# Substitutions in an antibody Fv modelled against a DUF739 family protein

Target, a DUF739 family protein from Actinomycetaceae (possibly one domain of it): MTLCATVGHMETIGTGGFDNANTAIGSVLNQYLFECDITKTHFAQVLNANKSVLSRKLRGRVTWSATEIATAAAFLGLEPNDIMPTMQIDGGKVYWQPAPYKPGYARPRTDLLCPRKDSNLRPTA

Starting Fv: VH: QVQLVQSGAEVKKPGSSVKVSCKASGGTFSSYGFSWVRQAPGQGLEWMGGIFPSSGTPNYAQKFQGRVTITADESTSTAYMELSSLRSEDTAVYYCARPDYGPSYFIMGVWGQGTTVTVSS VL: QSVLTQPPSVSEAPRQRVTISCSGSSSNSNSITANWYQQLPGKAPKLLIYYSNFRPSGVSDRFSGSKSGTSASLAISGLQSEDEADYYCAALDRSSRVVVFGGGTQLTVL

Co-folded model of the target and the binder:
Amino acid sequence: MTLCATVGHMETIGTGGFDNANTAIGSVLNQYLFECDITKTHFAQVLNANKSVLSRKLRGRVTWSATEIATAAAFLGLEPNDIMPTMQIDGGKVYWQPAPYKPGYARPRTDLLCPRKDSNLRPTA
Amino acid sequence: QVQLVQSGAEVKKPGSSVKVSCKASGGTFSSYGFSWVRQAPGQGLEWMGGIFPSSGTPNYAQKFQGRVTITADESTSTAYMELSSLRSEDTAVYYCARPDYGPSYFIMGVWGQGTTVTVSS
Amino acid sequence: QSVLTQPPSVSEAPRQRVTISCSGSSSNSNSITANWYQQLPGKAPKLLIYYSNFRPSGVSDRFSGSKSGTSASLAISGLQSEDEADYYCAALDRSSRVVVFGGGTQLTVL
Repeated sequence: MTLCATVGHMETIGTGGFDNANTAIGSVLNQYLFECDITKTHFAQVLNANKSVLSRKLRGRVTWSATEIATAAAFLGLEPNDIMPTMQIDGGKVYWQPAPYKPGYARPRTDLLCPRKDSNLRPTA
Repeated sequence: QVQLVQSGAEVKKPGSSVKVSCKASGGTFSSYGFSWVRQAPGQGLEWMGGIFPSSGTPNYAQKFQGRVTITADESTSTAYMELSSLRSEDTAVYYCARPDYGPSYFIMGVWGQGTTVTVSS
Repeated sequence: QSVLTQPPSVSEAPRQRVTISCSGSSSNSNSITANWYQQLPGKAPKLLIYYSNFRPSGVSDRFSGSKSGTSASLAISGLQSEDEADYYCAALDRSSRVVVFGGGTQLTVL
């Protein structure tokens, strides 16, 4: 089992990453849910989980399984690499940097919440 | 440790421009958006604009549209804010900020020390 | 973009609970999602609450956030003298990606 997030936060904040990969995953997913106005109730159903469990996953208190990561990516019209963090070693400690957020890139499968916006934060091609 | 270190205080004349830098250390620069927020003496916080370095396209509050330019330079891990056509009302402390959770400049969890800009004749 | 309205000041006795409101409307949004900041005199703001009800590590559980429709609230329980500060809410307009701060609320602990 990984270290308690509270203890790790105090010592690992210095690198700007998370000491827990699940927190880095949750932070990017939470941002896409906010952008696309997807409720946590709906997303929990997509993951076959309850809302309480999802809330803990988004904070990194419960792990993300490979199936959940793949399901989340597919639902949002993303690839798993769009939500997976990268490992960084600094001062002999492992940190997890969240994936770069791509505003307006998500395409939820239900087609209900996040229409593509060409004038968004992306330059026109 | 994540730090945002801003350039030093400036005294400017009306009609001139100021460019404030915000150097980020700790973390991958392009993973996070940056906000610029100012506060005039005795006044509230005022969001000026933000940028996602990965896209390079800034967003500005309407009040500052046309006078503010926000940029990011990944090679130096530095965000910039330039405000032109300065007036006495632009006297304020200017902050940069970035998130400490998620990538969005909406979550301002880490703040620079602030840069005092004084506009006086 | 909408204006976020906060009361200019609130006061309450030590060890009591105070609530600071933040209300506004974004014409195309069905709810407000607010971040809350504390600013002590002479200091940079500090994030207390993000996405309406999440608390960053290191923020006391005496601080909590909630939302109802187009209103958001910050609650502070067990008031202490060090809670005297200015408190700001902020919201994001999703379509323009512009952030708006409320006008701030000055908290006095009597």

The site combined a helical surface (Ser27 to Glu35, Lys40 and Arg59), a glycine-rich loop (Gly14 to Phe18) and a proline-rich stretch (Gln97 to Pro103). In the starting model, the heavy chain lay along the loop and the proline-rich stretch, with CDR-H3 reaching the helices. The light chain gathered around Phe34 and nearby charged residues.

All structures and binding outcomes here were computed, and none was measured. Antibody residues carry H: or L: and are numbered sequentially along each chain, while unprefixed residues belong to the target. Each variant was compared with the template, the best design up to that point.

## Variant 1: L:p.Thr33Ile

L:Thr33 in CDR-L1 packed against target Phe34. With isoleucine there, the variant scored below the template, and no reliable pose emerged. Isoleucine keeps threonine's branching but is larger and lacks the hydroxyl, so either crowding or the loss of polarity may have mattered.

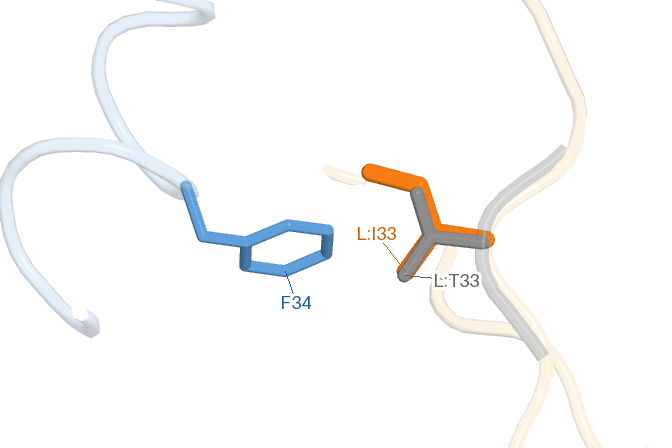
L:p.Thr33Ile laid onto the earlier pose beside target Phe34, with the old side chain gray, the new one orange and the target blue. Here and below, any dashes link polar atoms that lie close in one sampled model; the discussion ignores those that don't recur across predictions.

## Variant 2: H:p.Phe52Val and H:p.Tyr101Arg

H:Phe52 in CDR-H2 rested on target Tyr101 and Pro103. H:Tyr101 in CDR-H3 packed against Phe18 and Ser27 and hydrogen-bonded to Asn30 and the Leu58 backbone. Predicted affinity fell, and the complex could not be placed confidently. Valine offers proline much less surface than a ring does, and arginine brought charge to a largely uncharged patch. Either could have been responsible.

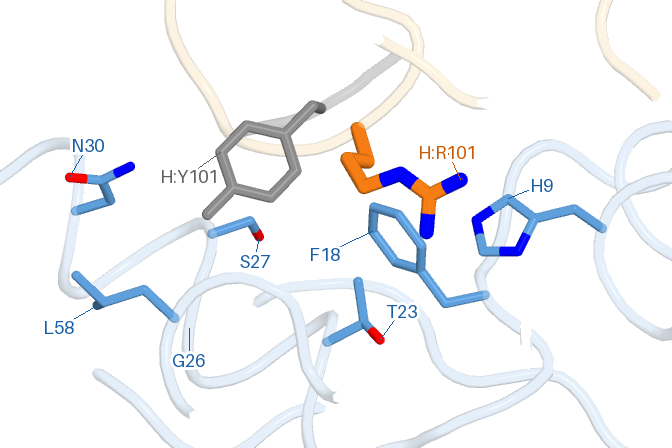
H:p.Tyr101Arg laid onto the earlier pose, near target Phe18, Ser27, Asn30 and Leu58.

## Variant 3: H:p.Phe52Tyr and L:p.Phe54Tyr

Each substitution added a hydroxyl to a ring. H:Phe52 touched target Tyr101 and Pro103, and L:Phe54 in CDR-L2 lay against Lys40 and Arg59. The pair ranked better and became the template.

The pose shifted. H:Tyr52 kept both partners, while L:Tyr54 packed on Arg59 and hydrogen-bonded to Asn30. L:Arg94 also gained contact with Asp37. Adding a polar group while preserving aromatic packing plausibly helped, although the two contributions could not be separated.

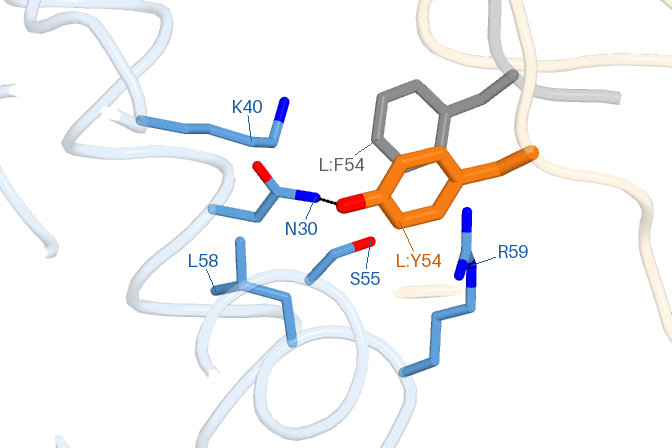
L:p.Phe54Tyr with target Asn30, Lys40 and Arg59.

## Variant 4: H:p.Tyr32His, H:p.Tyr101Pro and H:p.Ser104Asp

H:Tyr32 in CDR-H1 hydrogen-bonded to Gln97 and the Gly16 backbone and packed on Pro98. In CDR-H3, H:Tyr101 touched Phe18, Ser27, Asn30 and Leu58, and H:Ser104 hydrogen-bonded to Gln31. The predicted effect was strongly negative, with no dependable pose. Histidine has a shorter reach than tyrosine, proline restricts the backbone, and aspartate is costly to bury. Any of these might have disturbed the interface.

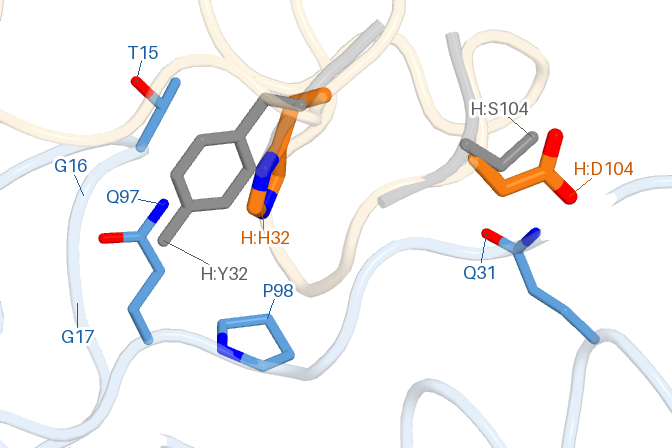
H:p.Tyr32His and H:p.Ser104Asp with target Gly16, Gln31, Gln97 and Pro98.

## Variant 5: H:p.Gly27Lys, H:p.Ser104Tyr and H:p.Gly109Ser

H:Gly27 in CDR-H1 grazed Gly16, Gln88 and Gln97. H:Ser104 packed against and hydrogen-bonded to Gln31, while H:Gly109 had no lasting target contact. This variant scored far below the template and gave no trustworthy structure. Two small interface residues had become bulky and two glycines were gone, so crowding and loop strain were both possible causes.

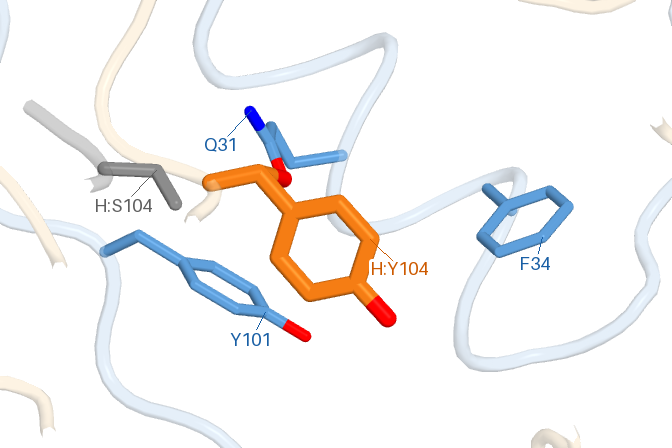
H:p.Ser104Tyr with target Gln31, Phe34 and Tyr101.

## Variant 6: H:p.Thr28Gln and L:p.Asn53Asp

H:Thr28 in CDR-H1 packed on Gln97 and hydrogen-bonded to it through its own backbone. L:Asn53 in CDR-L2 had no persistent partner on the target. Predicted affinity rose, and both substitutions were carried forward.

H:Gln28 preserved both interactions, as a backbone bond need not depend on the side chain. L:Asp53 just reached Arg59. Elsewhere, H:Gln1 gained packing on Gly14, while H:Val2 lost Thr15 and L:Arg94 lost Glu35. Attraction between the new carboxylate and Arg59 may have helped, but the contacts offered little firm explanation.

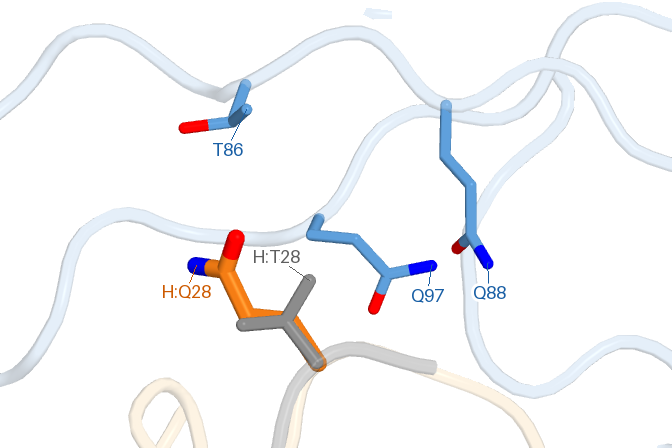
H:p.Thr28Gln with target Thr86, Gln88 and Gln97.

## Variant 7: L:p.Ser31Gly and L:p.Tyr51Asp

L:Ser31 in CDR-L1 made no steady target contact. L:Tyr51 in CDR-L2 packed on Asn30 and hydrogen-bonded to Gln31. The variant scored above the template and replaced it.

L:Asp51 formed a salt bridge with Lys40, and L:Gly31 stayed clear of the target. H:Pro103 gained packing on Ser27, and L:Arg94 returned to Glu35. Meanwhile, H:Tyr101 and L:Tyr54 lost their hydrogen bonds to Asn30, and L:Thr33 left Phe34. Charge pairing at this basic patch probably outweighed those losses, though a contribution from the glycine could not be excluded.

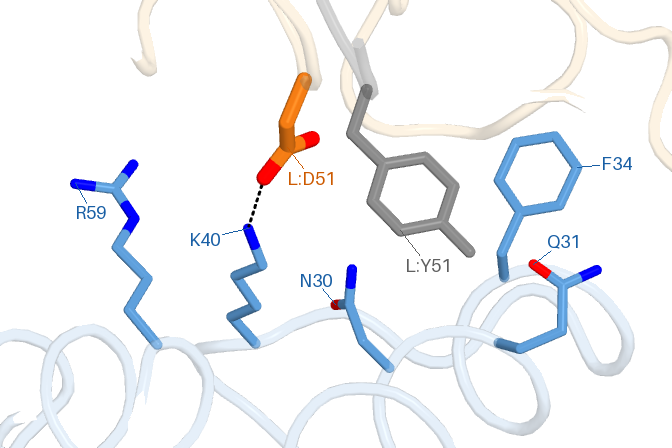
L:p.Tyr51Asp with target Asn30, Gln31, Lys40 and Arg59.

## Variant 8: H:p.Tyr52Ile

H:Tyr52 lay against target Tyr101 and Pro103. Isoleucine at this position ranked far worse, and the pose became uncertain. This isolated change suggested that hydrophobicity alone was insufficient. A flat ring can cover proline and a neighbouring aromatic in a way that a branched side chain cannot, which also fitted the earlier valine result.

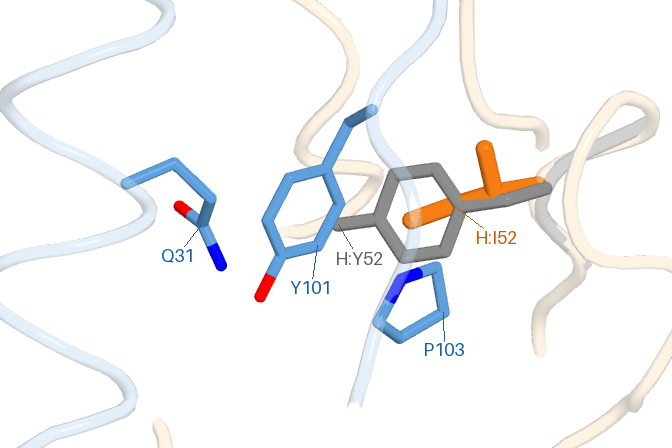
H:p.Tyr52Ile laid onto the earlier pose, beside target Tyr101 and Pro103.

## Variant 9: H:p.Ser31Ile and H:p.Tyr101Arg

H:Ser31 in CDR-H1 packed on Pro98 and hydrogen-bonded to its backbone. H:Tyr101 by now rested on Thr23 and Ser27. Predicted affinity fell sharply, and no convincing pose was found. Isoleucine removed a hydrogen-bonding hydroxyl and added bulk. Arginine at H:101 had again appeared in a losing variant, but neither occasion tested it alone.

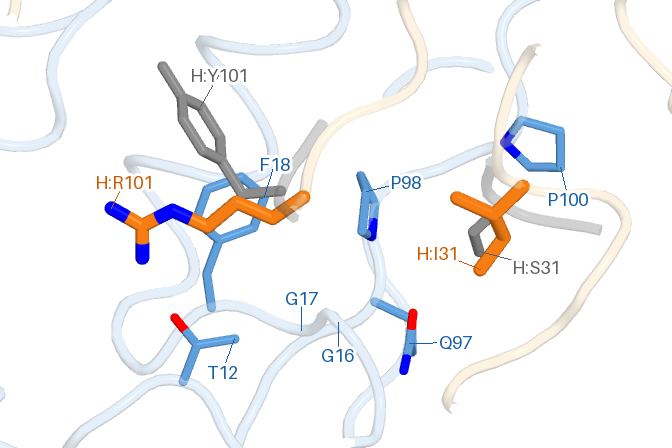
H:p.Ser31Ile and H:p.Tyr101Arg with target Gly17, Phe18, Pro98 and Pro100.

## Variant 10: H:p.Pro103Tyr and L:p.Asp51Thr

H:Pro103 in CDR-H3 nestled against target Ser27, Val28 and Tyr101, while L:Asp51 paired with Lys40. The result scored far below the template, leaving the binding mode unresolved. Threonine could not sustain the salt bridge, and tyrosine may have been too large for the proline's niche or may have loosened the loop.

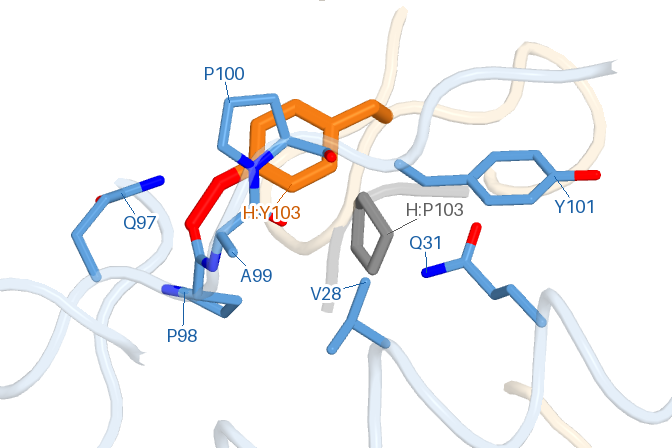
H:p.Pro103Tyr with target Val28, Gln31, Pro98 and Tyr101.

## Variant 11: H:p.Tyr32Trp and H:p.Gly102Ala

H:Tyr32 hydrogen-bonded to Gln97 and packed on Pro98. H:Gly102 in CDR-H3 only brushed Ser27 and Pro98. Enlarging both had a strongly negative predicted effect.

H:Trp32 kept the old partners and added Gly17 and Phe18, while H:Ala102 lightly touched Phe18 and Ser27. However, the pose moved and H:Tyr101 lost its packing on Ser27. The extra bulk may have displaced the binder, so additional local contact did not amount to a better overall fit.

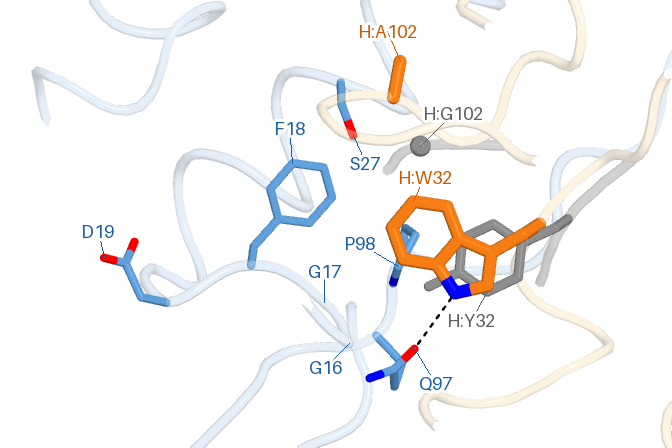
H:p.Tyr32Trp and H:p.Gly102Ala with target Gly17, Phe18, Ser27, Gln97 and Pro98.

## Variant 12: H:p.Gly27Ser and H:p.Ser55Ala

H:Gly27 skimmed Gln88 and Gln97, and H:Ser55 in CDR-H2 packed on target Pro103. The variant ranked worse. Both new residues kept those contacts, but neighbouring H:Gln28 lost its backbone hydrogen bond to Gln97. Glycine may have allowed the CDR-H1 shape needed for that bond. This was consistent with the earlier lysine variant, although neither isolated the position.

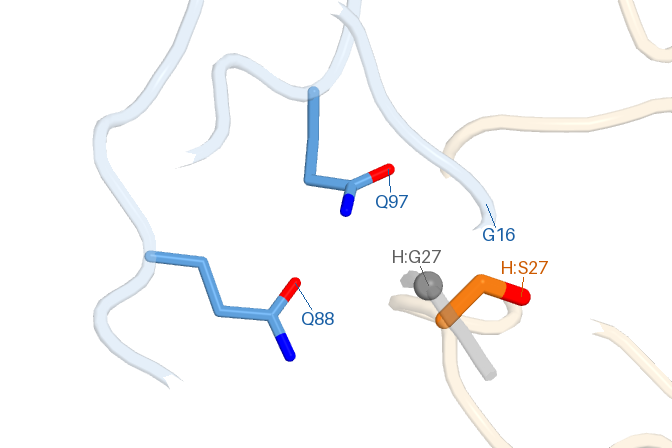
H:p.Gly27Ser with target Gly16, Gln88 and Gln97.

## Variant 13: H:p.Ser54Asn and L:p.Asp93His

H:Ser54 in CDR-H2 packed on Pro100 and hydrogen-bonded to the backbone of target Tyr101. L:Asp93 in CDR-L3 had no regular target contact. Predicted affinity dropped steeply.

In a shifted pose, H:Asn54 touched Pro103 in place of its former partners, and H:Tyr101 lost Ser27. L:His93 remained off the target. Asparagine apparently gave up the serine's interactions for little in return, though histidine could have acted indirectly through its loop.

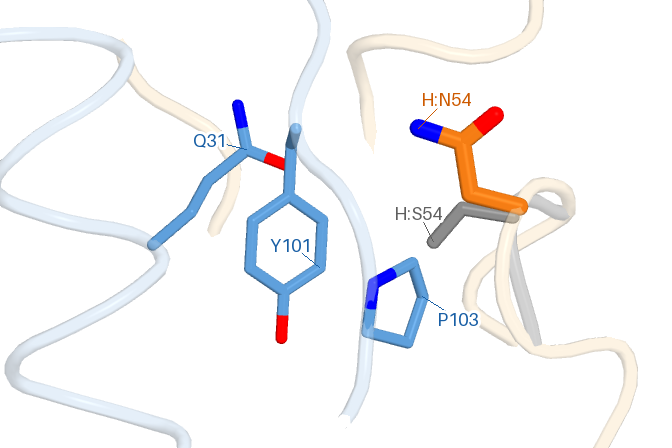
H:p.Ser54Asn, with the old binder laid onto the new pose, near target Gln31, Tyr101 and Pro103.

## Variant 14: H:p.Ser54Phe, H:p.Pro58Thr and L:p.Asn30Asp

H:Ser54 contacted Pro100 and the target Tyr101 backbone. H:Pro58 in CDR-H2 had no steady partner, and L:Asn30 in CDR-L1 grazed Thr39. The predicted effect was positive, and all three entered the template.

H:Phe54 packed on Pro100 and Lys102, so the serine's hydrogen bond was evidently dispensable. L:Asp30 packed on Thr39 and hydrogen-bonded to the Lys40 backbone. H:Thr58 made no contact, but H:Thr57 reached target Pro103. L:Thr33 also regained Phe34, and L:Asp51 bonded to Asn30. Another ring on the proline-rich stretch and another acid near Lys40 were both plausible contributors.

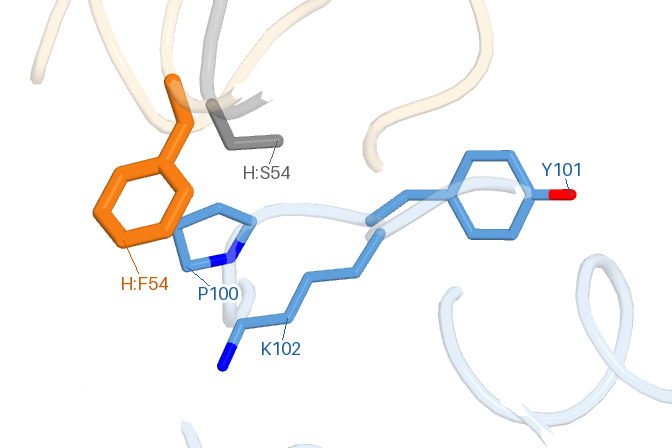
H:p.Ser54Phe with target Pro100, Tyr101 and Lys102.

## Variant 15: H:p.Tyr101Gly

H:Tyr101 packed against Phe18 and Thr23 in this template. With its side chain removed, the variant scored above the template and was kept.

H:Gly101 made only glancing contact with Gly17, Phe18 and Pro98, but other residues gained. H:Tyr32 hydrogen-bonded to the Gly17 backbone, H:Asp100 formed a backbone-to-backbone bond with Gly17, and H:Pro103 packed on Pro98. L:Asp51 lost its bond to Asn30. Space and flexibility probably let the glycine-rich loop settle closer, and neither bulky arginine nor rigid proline would have offered both.

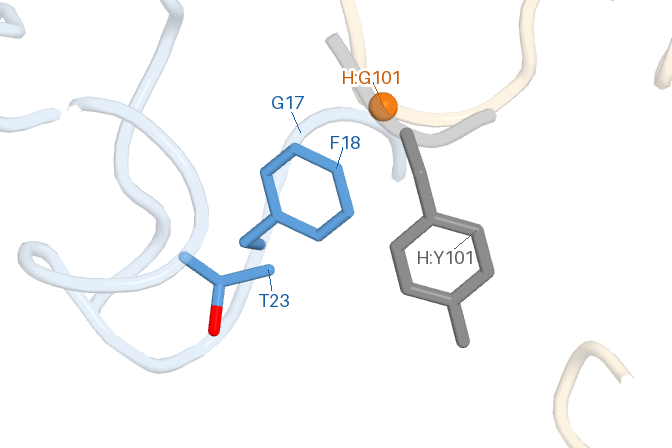
H:p.Tyr101Gly with target Gly17, Phe18 and Thr23.

## The resulting design

Variant 15 was the overall best. It ranked far better than the start and had a confidently predicted interface.

Final Fv: VH: QVQLVQSGAEVKKPGSSVKVSCKASGGQFSSYGFSWVRQAPGQGLEWMGGIYPFSGTTNYAQKFQGRVTITADESTSTAYMELSSLRSEDTAVYYCARPDGGPSYFIMGVWGQGTTVTVSS VL: QSVLTQPPSVSEAPRQRVTISCSGSSSNSDGITANWYQQLPGKAPKLLIYDSDYRPSGVSDRFSGSKSGTSASLAISGLQSEDEADYYCAALDRSSRVVVFGGGTQLTVL

It carried H:p.Thr28Gln, H:p.Phe52Tyr, H:p.Ser54Phe, H:p.Pro58Thr and H:p.Tyr101Gly, together with L:p.Asn30Asp, L:p.Ser31Gly, L:p.Tyr51Asp, L:p.Asn53Asp and L:p.Phe54Tyr. In this model, L:Asp51 paired with Arg59 in place of Lys40, and L:Asp53 also formed a salt bridge with Arg59.

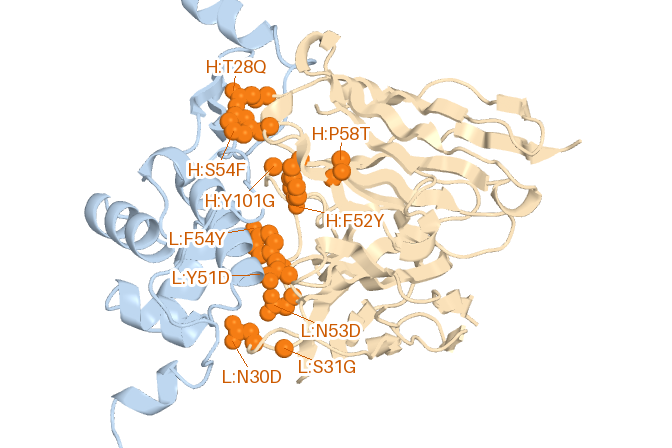
The final complex, with the target pale blue, the binder pale orange and side chains that differ from the start as orange spheres.

## What this target wants from a binder

Along the proline-rich stretch, the predictions favored aromatic rings: H:Tyr52 on target Tyr101 and Pro103, H:Phe54 on Pro100 and Lys102, and H:Tyr32 on Gln97 and Pro98. Beside the glycine-rich loop, they favored glycine at H:27 and H:101, with backbone hydrogen bonds to Thr15 and Gly17. Compact residues suited the nearby close contacts, namely H:Ser31 at Pro98, H:Pro103 at Ser27 and Val28, and H:Ser104 at Gln31.

On the light chain, the models favored aspartates at L:30, L:51 and L:53 facing the Lys40 and Arg59 patch. They retained L:Thr33, L:Leu92 and L:Arg94 around Phe34, and L:Arg97 paired with Glu35.

The clearest changes to avoid, each tested alone, were isoleucine at H:52 and at L:33. Evidence from combined substitutions also argued against arginine or proline at H:101, histidine or tryptophan at H:32, asparagine at H:54, larger residues at H:27, H:31 and H:102 to H:104, and removal of the charge at L:51.